# Editing a minibinder against an HPt domain-containing protein

The target is an HPt domain-containing protein from a Flavobacteriales bacterium.

Target sequence: MPQRHTDLSTLDRLFKGNRAQVVQWVQLYLEEAPGLFQRVEACLAKGDTDGLRAAAHELRPQAHYLGSARMLELLGLIGNCAGRAGASACTVAVGELLELGRRITAELKADVLGG

Starting binder, the first baseline: SRRERREVAAFLLEFIAIEADRARGNPRLARAFRRLYERVARRADDPDDDELRDFARELYELIPAMRRARRRAAR

Co-folded model of the target and the binder:
């Protein structure tokens, strides 16, 4: 799937072509994100509004350094939706976030780790 | 650009703050994150590229508790 959901130019610029450091930060995402996505899903299922907002907030740095504007948009929607209308109101946005997360994981494994 | 460098610094501050909060159960680690936060905050208005790279490297090295925990869980 050649769709591009990330833009690693920020990491590339930050590390001035030190590819190993870019790979380290991508691997950090791949290690950390599954637990955060699981928290988002669990908080939605339990109706845990504060937990959902916290998990979405904690994902923001990852979305930022991977250059995923869509992920940042969804995280903002979840935060606003949960705050205004409660966790259950975020079902659609959470579903889109989880699907995007799967696509980003596949993209990073293919483009960064698979070479 | 200076604007882009400031945005990276703001991103690092947010990330460090989140990690410091997640590290509440490990006072030594939490203090290390807070010290890095203060160092980045002092430079956030006018950071250069080398400073940002060093701050990012330090942040990566301060997330060892979760990395070690993941390695132990995998064994």
């Amino acid at each position: 799937m050649p769709q591009r959901h990330t833009d690693l130019s920020t990491l590339d610029r930050l590390f001035k072509g030190n590819r190993a450091q870019v790979v380290q930060w991508v691997q950090l995402y791949l290690e950390e994100a599954p637990g955060l996505f699981q928290r988002v899903e669990a908080c939605l299922a339990k109706g845990d509004t504060d937990g959902l907002r916290a998990a979405a907030h904690e994902l923001r740095p990852q979305a930022h350094y991977l250059g995923s504007a869509r992920m940042l948009e969804l995280l903002g929607l979840i935060g606003n939706c949960a705050g205004r209308a409660g966790a259950s109101a975020c079902t659609v946005a959470v579903g889109e976030l989880l699907e995007l997360g799967r696509r980003i994981t596949a993209e990073l494994k293919a483009d960064v780790l698979g070479g | 650009s200076r604007r882009e460098r400031r945005e990276v610094a703001a991103f690092l501050l947010e990330f460090i703050a989140i990690e410091a909060d997640r590290a509440r159960g490990n006072p030594r680690l939490a203090r290390a994150f807070r010290r890095l936060y203060e160092r980045v905050a002092r430079r956030a208005d006018d950071p250069d590229d080398d400073e940002l790279r060093d701050f990012a490297r330090e942040l990566y090295e301060l997330i060892p508790a979760m990395r070690r925990a993941r390695r132990r869980a995998a064994r």

All structures and outcomes here are computed: each verdict comes from a predicted complex, not from an experiment.

## Mutant 1: Phe15 to His

Binder Phe15, in helix 1, rests against target Trp25, Pro61 and Tyr65. Changing it to His is predicted to be helpful. His keeps those neighbours and adds a hydrogen bond to Tyr65, while nearby contacts shift. A ring that both packs and offers a polar atom probably suits this spot. This mutant becomes the baseline.

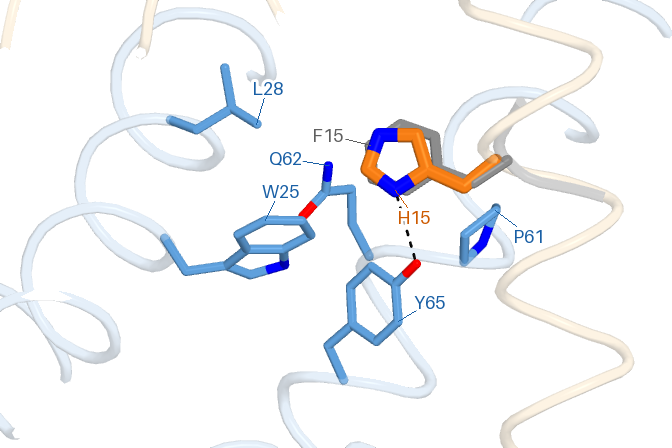
Binder Phe15 (gray) to His (orange), with target Trp25, Pro61 and Tyr65 in blue. Here and below, any dashes link polar atoms that lie close in one sampled model; the text goes by what most predictions agree on, which may be fewer bonds.

## Mutant 2: Ile18 to Arg

Binder Ile18, a turn further along helix 1, lies against target His57, Glu58 and Pro61. With Arg here, predicted affinity is far lower, and the edit is dropped. Arg cannot be placed reliably, so its contacts are unknown. A long, charged chain may fit poorly where a compact hydrophobic one sat.

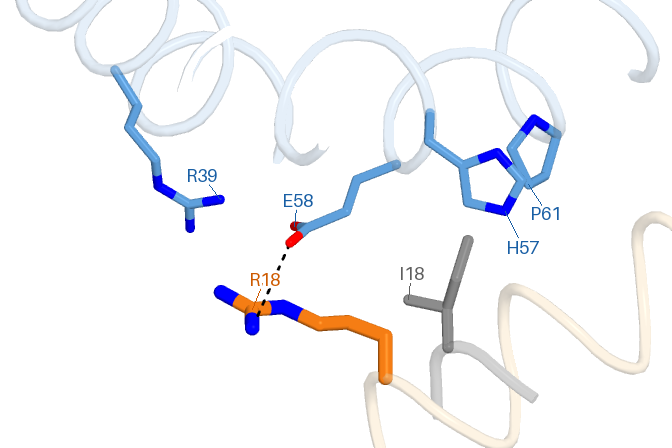
Binder Ile18 to Arg, with target Arg39, His57, Glu58 and Pro61.

## Mutant 3: Phe11 to Trp

In the baseline, binder Phe11 of helix 1 touches target Arg60, Pro61, His64 and Leu72. Trp is predicted to be harmless but no improvement, so Phe stays. The larger ring meets target Thr10, His64 and Tyr65 and hydrogen-bonds to His64, while binder His15 loses target Trp25. Gains and losses may cancel.

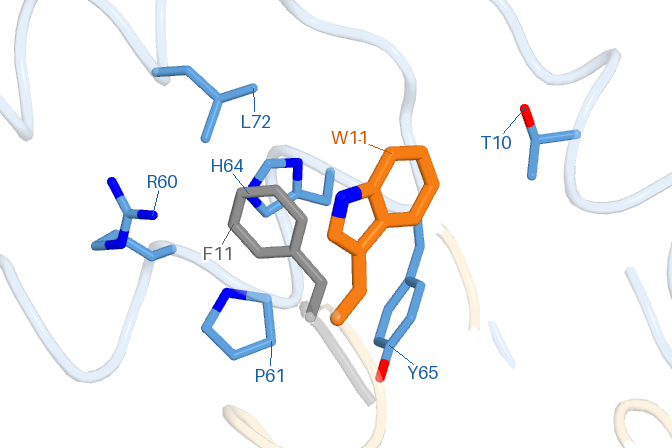
Binder Phe11 to Trp, with target Thr10, Pro61, His64 and Tyr65.

## Mutant 4: Ile18 to Leu

Binder Ile18, which covers target His57, Glu58 and Pro61, becomes its isomer Leu. The edit is expected to hurt and is not kept. Leu holds on to Glu58 alone. Since size and hydrophobicity hardly change, the likely cause is shape: Ile branches nearer the backbone, which seems to match this surface.

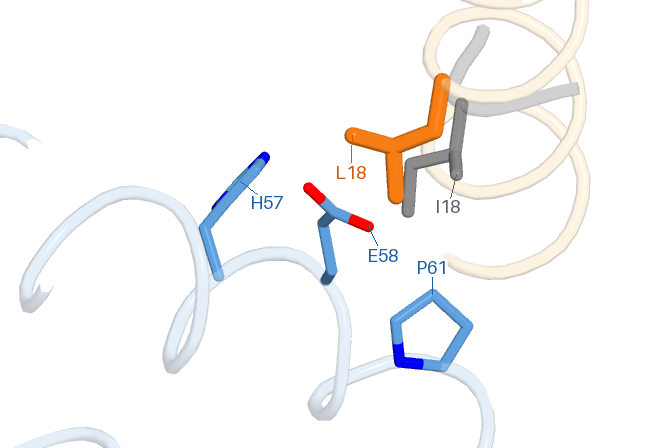
Binder Ile18 to Leu, with target His57, Glu58 and Pro61.

## Mutant 5: Phe11 to Glu

Glu replaces the binder ring that lies against target Arg60, Pro61, His64 and Leu72. This mutant is expected to be a much weaker binder, and the baseline stands. Glu reaches only His64. The edit probably gives up hydrophobic packing and puts a carboxylate where it is partly shielded from water.

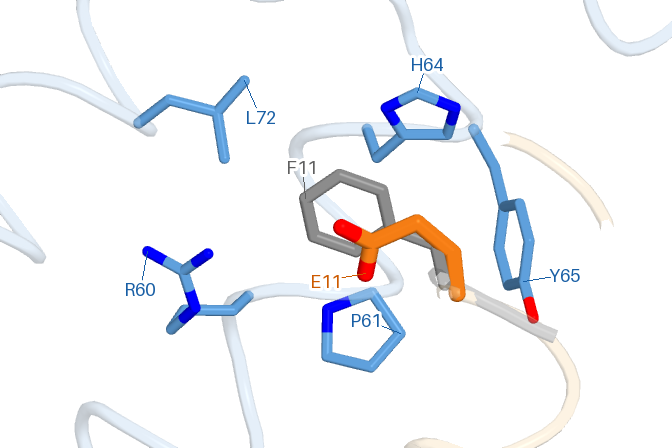
Binder Phe11 to Glu, with target Arg60, Pro61, His64 and Leu72.

## Mutant 6: Arg22 to Lys

Binder Arg22, in helix 1, forms salt bridges with target Glu32 and Glu58. Lys leaves predicted affinity about level, and Arg is retained. Lys pairs with Glu58 only, but binder Glu19 also no longer sits near the similarly charged Glu32. That relief may offset the lost bridge, or pairing with Glu58 may suffice.

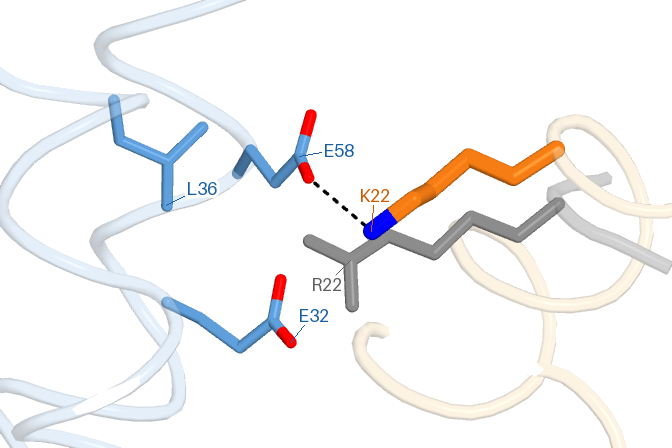
Binder Arg22 to Lys, with target Glu32, Leu36 and Glu58.

## Mutant 7: Pro64 to Gln

Binder Pro64 sits in helix 3 and has no lasting contact with the target. Gln is expected to help, and it joins the baseline. The new side chain merely grazes target Leu28, so contacts do not explain the gain. Proline lacks the backbone NH used in helical hydrogen bonds, and removing it may steady the helix.

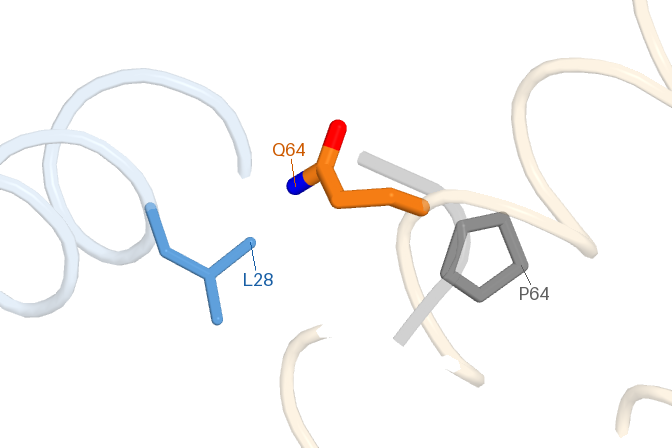
Binder Pro64 to Gln, with target Leu28.

## Mutant 8: Phe11 to Asp

Binder Phe11, still against target Arg60, Pro61, His64 and Leu72, becomes Asp. The edit is predicted to be very harmful and is discarded. Asp touches target His64 and Tyr65 and hydrogen-bonds to His64. That bond apparently cannot repay the cost of placing an acid on a largely nonpolar patch.

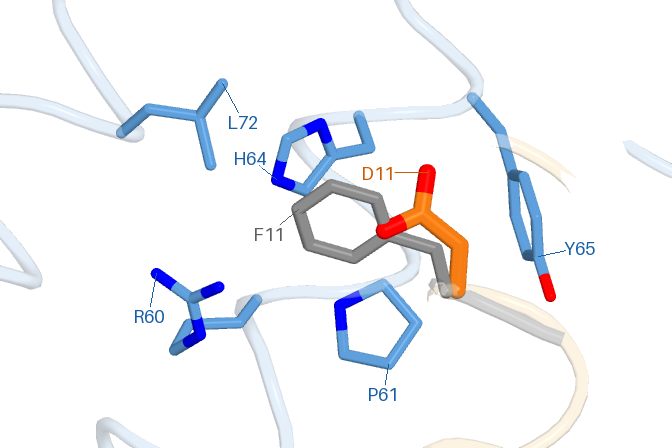
Binder Phe11 to Asp, with target Pro61, His64 and Tyr65.

## Mutant 9: Phe11 to Val

Val takes the place of binder Phe11 beside target Arg60, Pro61, His64 and Leu72. Predicted affinity is higher, and Val is carried forward. It nestles against target Pro61, His64 and Tyr65, and binder Glu14 now reaches Pro61 too. Taken with Trp, Glu and Asp, this suggests that the position needs hydrophobicity more than bulk. A small side chain may let the helix settle closer.

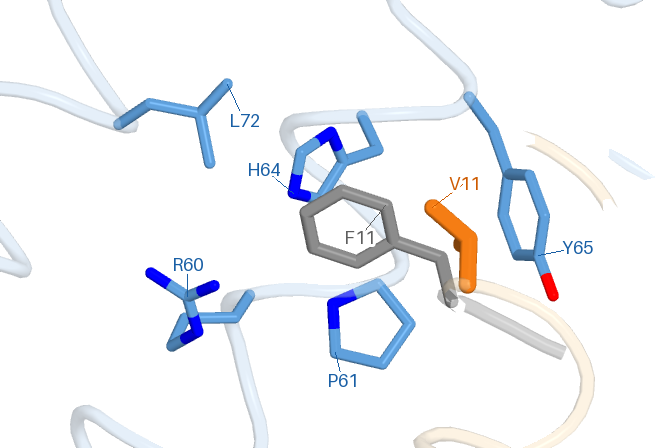
Binder Phe11 to Val, with target Pro61, His64 and Tyr65.

## Mutant 10: Tyr60 to Leu

Binder Tyr60, in helix 3, leans on target Gln24 and Trp25. Leu is expected to hurt on this baseline, so Tyr remains. Leu touches the same residues, while the salt bridge from binder Glu4 to target Arg13 disappears. The local contacts do not explain the result, though a small shift of the whole binder might.

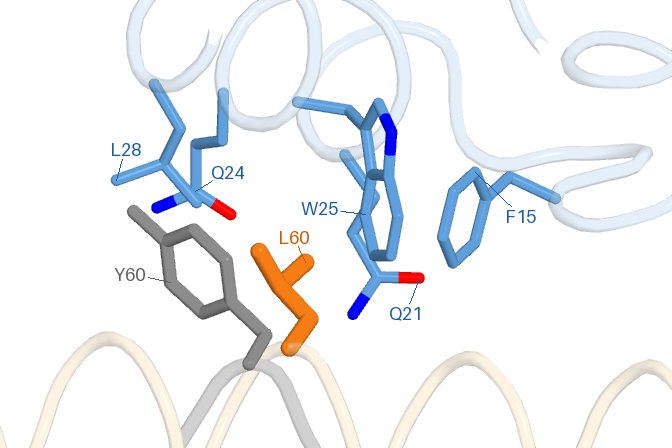
Binder Tyr60 to Leu, with target Gln24, Trp25 and Leu28.

## Mutant 11: Leu52 to Lys

Binder Leu52, in helix 3, only brushes target Leu14. The Lys mutant is expected to be a weaker binder and is set aside. Lys brushes Leu14 as well, but other contacts rearrange: binder Tyr60 and Arg67 gain target Leu28, while helix 1 loses the contacts of Glu4 with target Arg13 and Glu14 with target Pro61. Leu52 may help hold the binder's own helices in place.

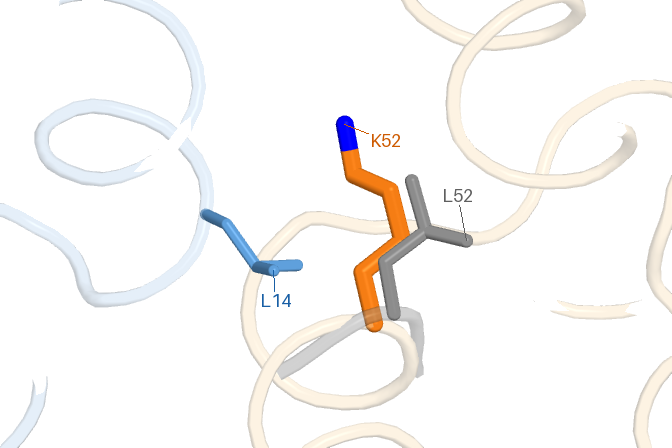
Binder Leu52 to Lys, with target Leu14.

## Mutant 12: Val8 to Asp, Gly25 to Arg, Arg53 to Asn and Arg67 to His

Four binder residues change together. Val8, in helix 1, grazes target Thr10 and Leu14, and Gly25, in a loop, has no consistent target contact. In helix 3, Arg53 lies on target Phe15, close to the positive charge of target Lys16, and Arg67 forms a salt bridge with target Glu31. The combination is predicted to be helpful and becomes the baseline.

Asp8 forms a salt bridge with target Arg13 and rests on target Leu14. Asn53 hydrogen-bonds to the Leu14 backbone and touches Lys16. His67 packs against target Glu32 and hydrogen-bonds to it, while Arg25 stays out of the interface. Better charge matching around Arg13 and Lys16 is a plausible reason, but no edit can be credited on its own.

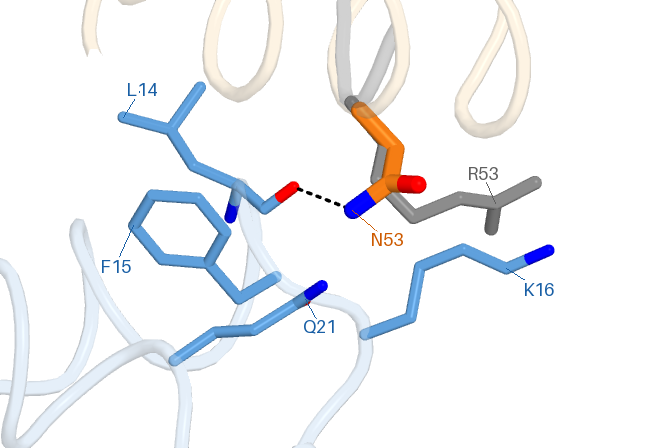
Binder Arg53 to Asn, with target Leu14, Phe15 and Lys16.

## Mutant 13: Tyr60 to Leu

This edit recurs on the updated baseline, where binder Tyr60 touches target Leu28 as well as Gln24 and Trp25. Here it is predicted to be harmless, without a gain, and Tyr stays. Leu contacts target Phe15, Gln21, Gln24 and Trp25, while binder Gln64 and His67 take up Leu28. These contacts may compensate for the missing ring, which suggests that the cost of this edit depends on the surrounding sequence.

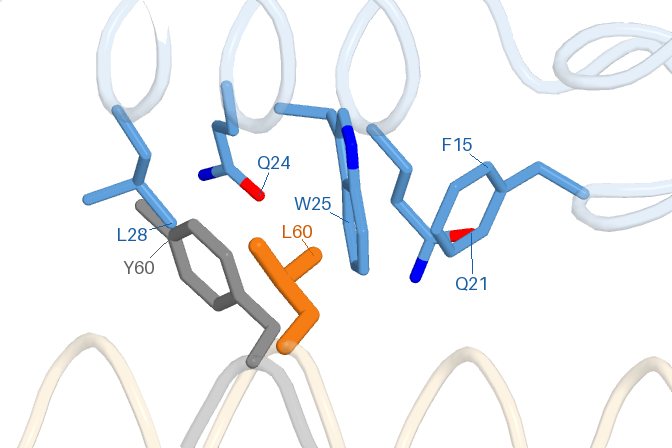
Binder Tyr60 to Leu, with target Phe15, Gln21, Gln24 and Trp25.

## Mutant 14: Ile63 to Ser

Binder Ile63, in helix 3, sits against target Leu28. Predicted affinity hardly moves with Ser, and the edit is not adopted. Ser only skims Leu28, but binder His67 now packs there and hydrogen-bonds to target Glu31. Neighbours may make up for the smaller side chain.

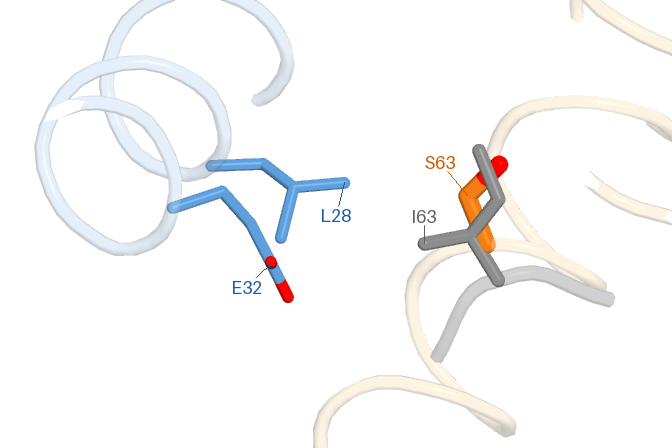
Binder Ile63 to Ser, with target Leu28 and Glu32.

## Mutant 15: Arg57 to Val

Binder Arg57, also in helix 3, lies along target Phe15 and Gln21. Val is expected neither to help nor to hurt, leaving the baseline as it is. Val keeps the contact with target Phe15 and loses Gln21, so the charge and reach of Arg appear dispensable.

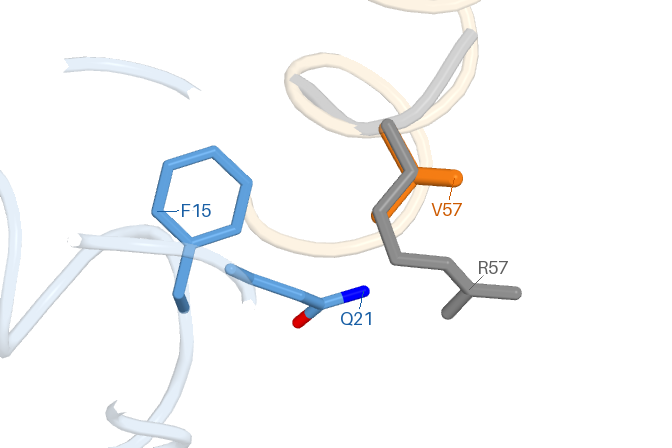
Binder Arg57 to Val, with target Phe15 and Gln21.

## Mutant 16: Leu12 to Met

Binder Leu12, in helix 1, contacts target Tyr65. The Met mutant is expected to bind about as well, and Leu is kept. Met lightly touches target Leu14 and Tyr65, while binder Glu7 and Asp8 gain contact with target His64. These additions may balance the looser packing.

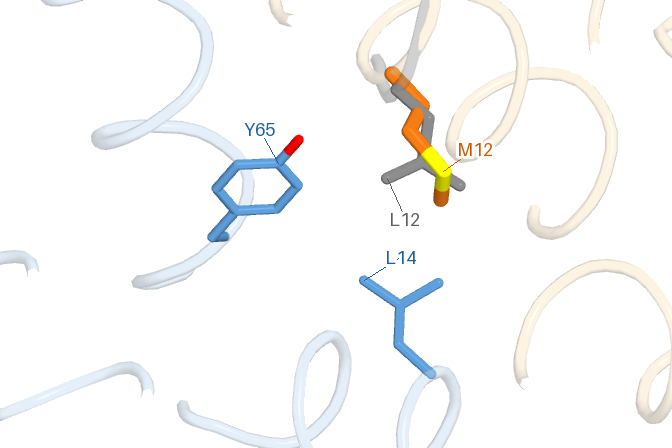
Binder Leu12 to Met, with target Leu14 and Tyr65.

## Mutant 17: Glu4 to Arg

Binder Glu4, early in helix 1, lies against target Arg13 and forms a salt bridge with it. Reversing the charge is predicted to be harmless, and the baseline is unchanged. Arg still touches Arg13, although both are positive. The bridge probably contributes little, perhaps because water screens charges at this end of the helix.

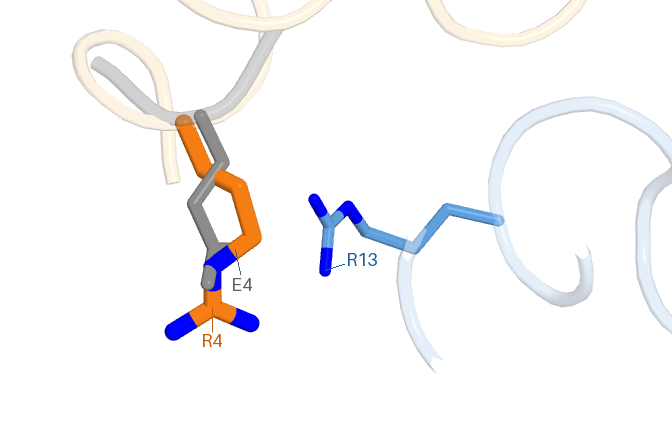
Binder Glu4 to Arg, with target Arg13.

## The resulting design

Mutant 12 is the best design overall, with predicted affinity far higher than that of the starting binder. It carries Val8 to Asp, Phe11 to Val, Phe15 to His, Gly25 to Arg, Arg53 to Asn, Pro64 to Gln and Arg67 to His, and its interface is modelled with confidence.

Final sequence: SRRERREDAAVLLEHIAIEADRARRNPRLARAFRRLYERVARRADDPDDDELNDFARELYELIQAMHRARRRAAR

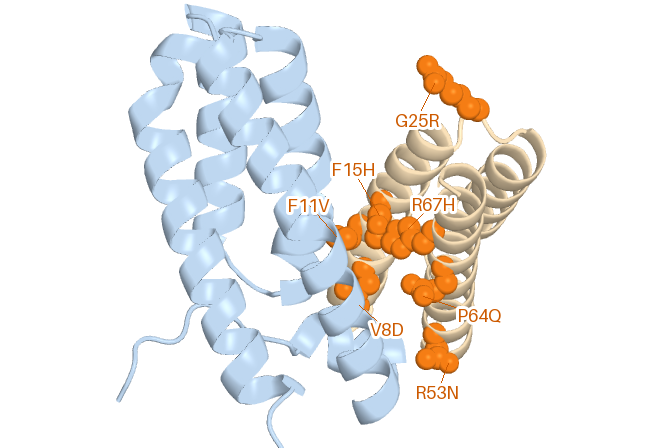
The final complex, with the target in pale blue, the binder in pale orange and side chains that differ from the start as orange spheres.

## What this target wants from a binder

The predictions favor a close fit between binder helix 1 and the target surface around Pro61, His64 and Tyr65. Binder positions 11, 15 and 18 appear to carry this interface. Of the residues tried, small hydrophobic Val does best at 11, His with its hydrogen-bonding ring at 15, and beta-branched Ile at 18. Acids at 11 and Arg at 18 bring the largest predicted losses, and even Leu at 18 is disfavored.

Around that centre, the favored design pairs opposite charges: binder Asp8 with target Arg13, binder Glu14 with target Arg60, binder Asp50 with target Lys16, and binder Arg22 with target Glu32 and Glu58. Lys serves about equally at 22, and the other pairs are not tested alone. Asp8 and neutral Asn53 are supported only as part of a combined edit.

Binder helix 3 covers target Leu14, Phe15, Trp25 and Leu28. Here the predictions favor Gln over Pro at binder position 64 and Leu over Lys at 52, possibly for the sake of the binder's own fold. Tyr is the safer choice at 60, since Leu is costly in one setting and neutral in another. Binder positions 4, 12, 57 and 63 each tolerate the replacement tried.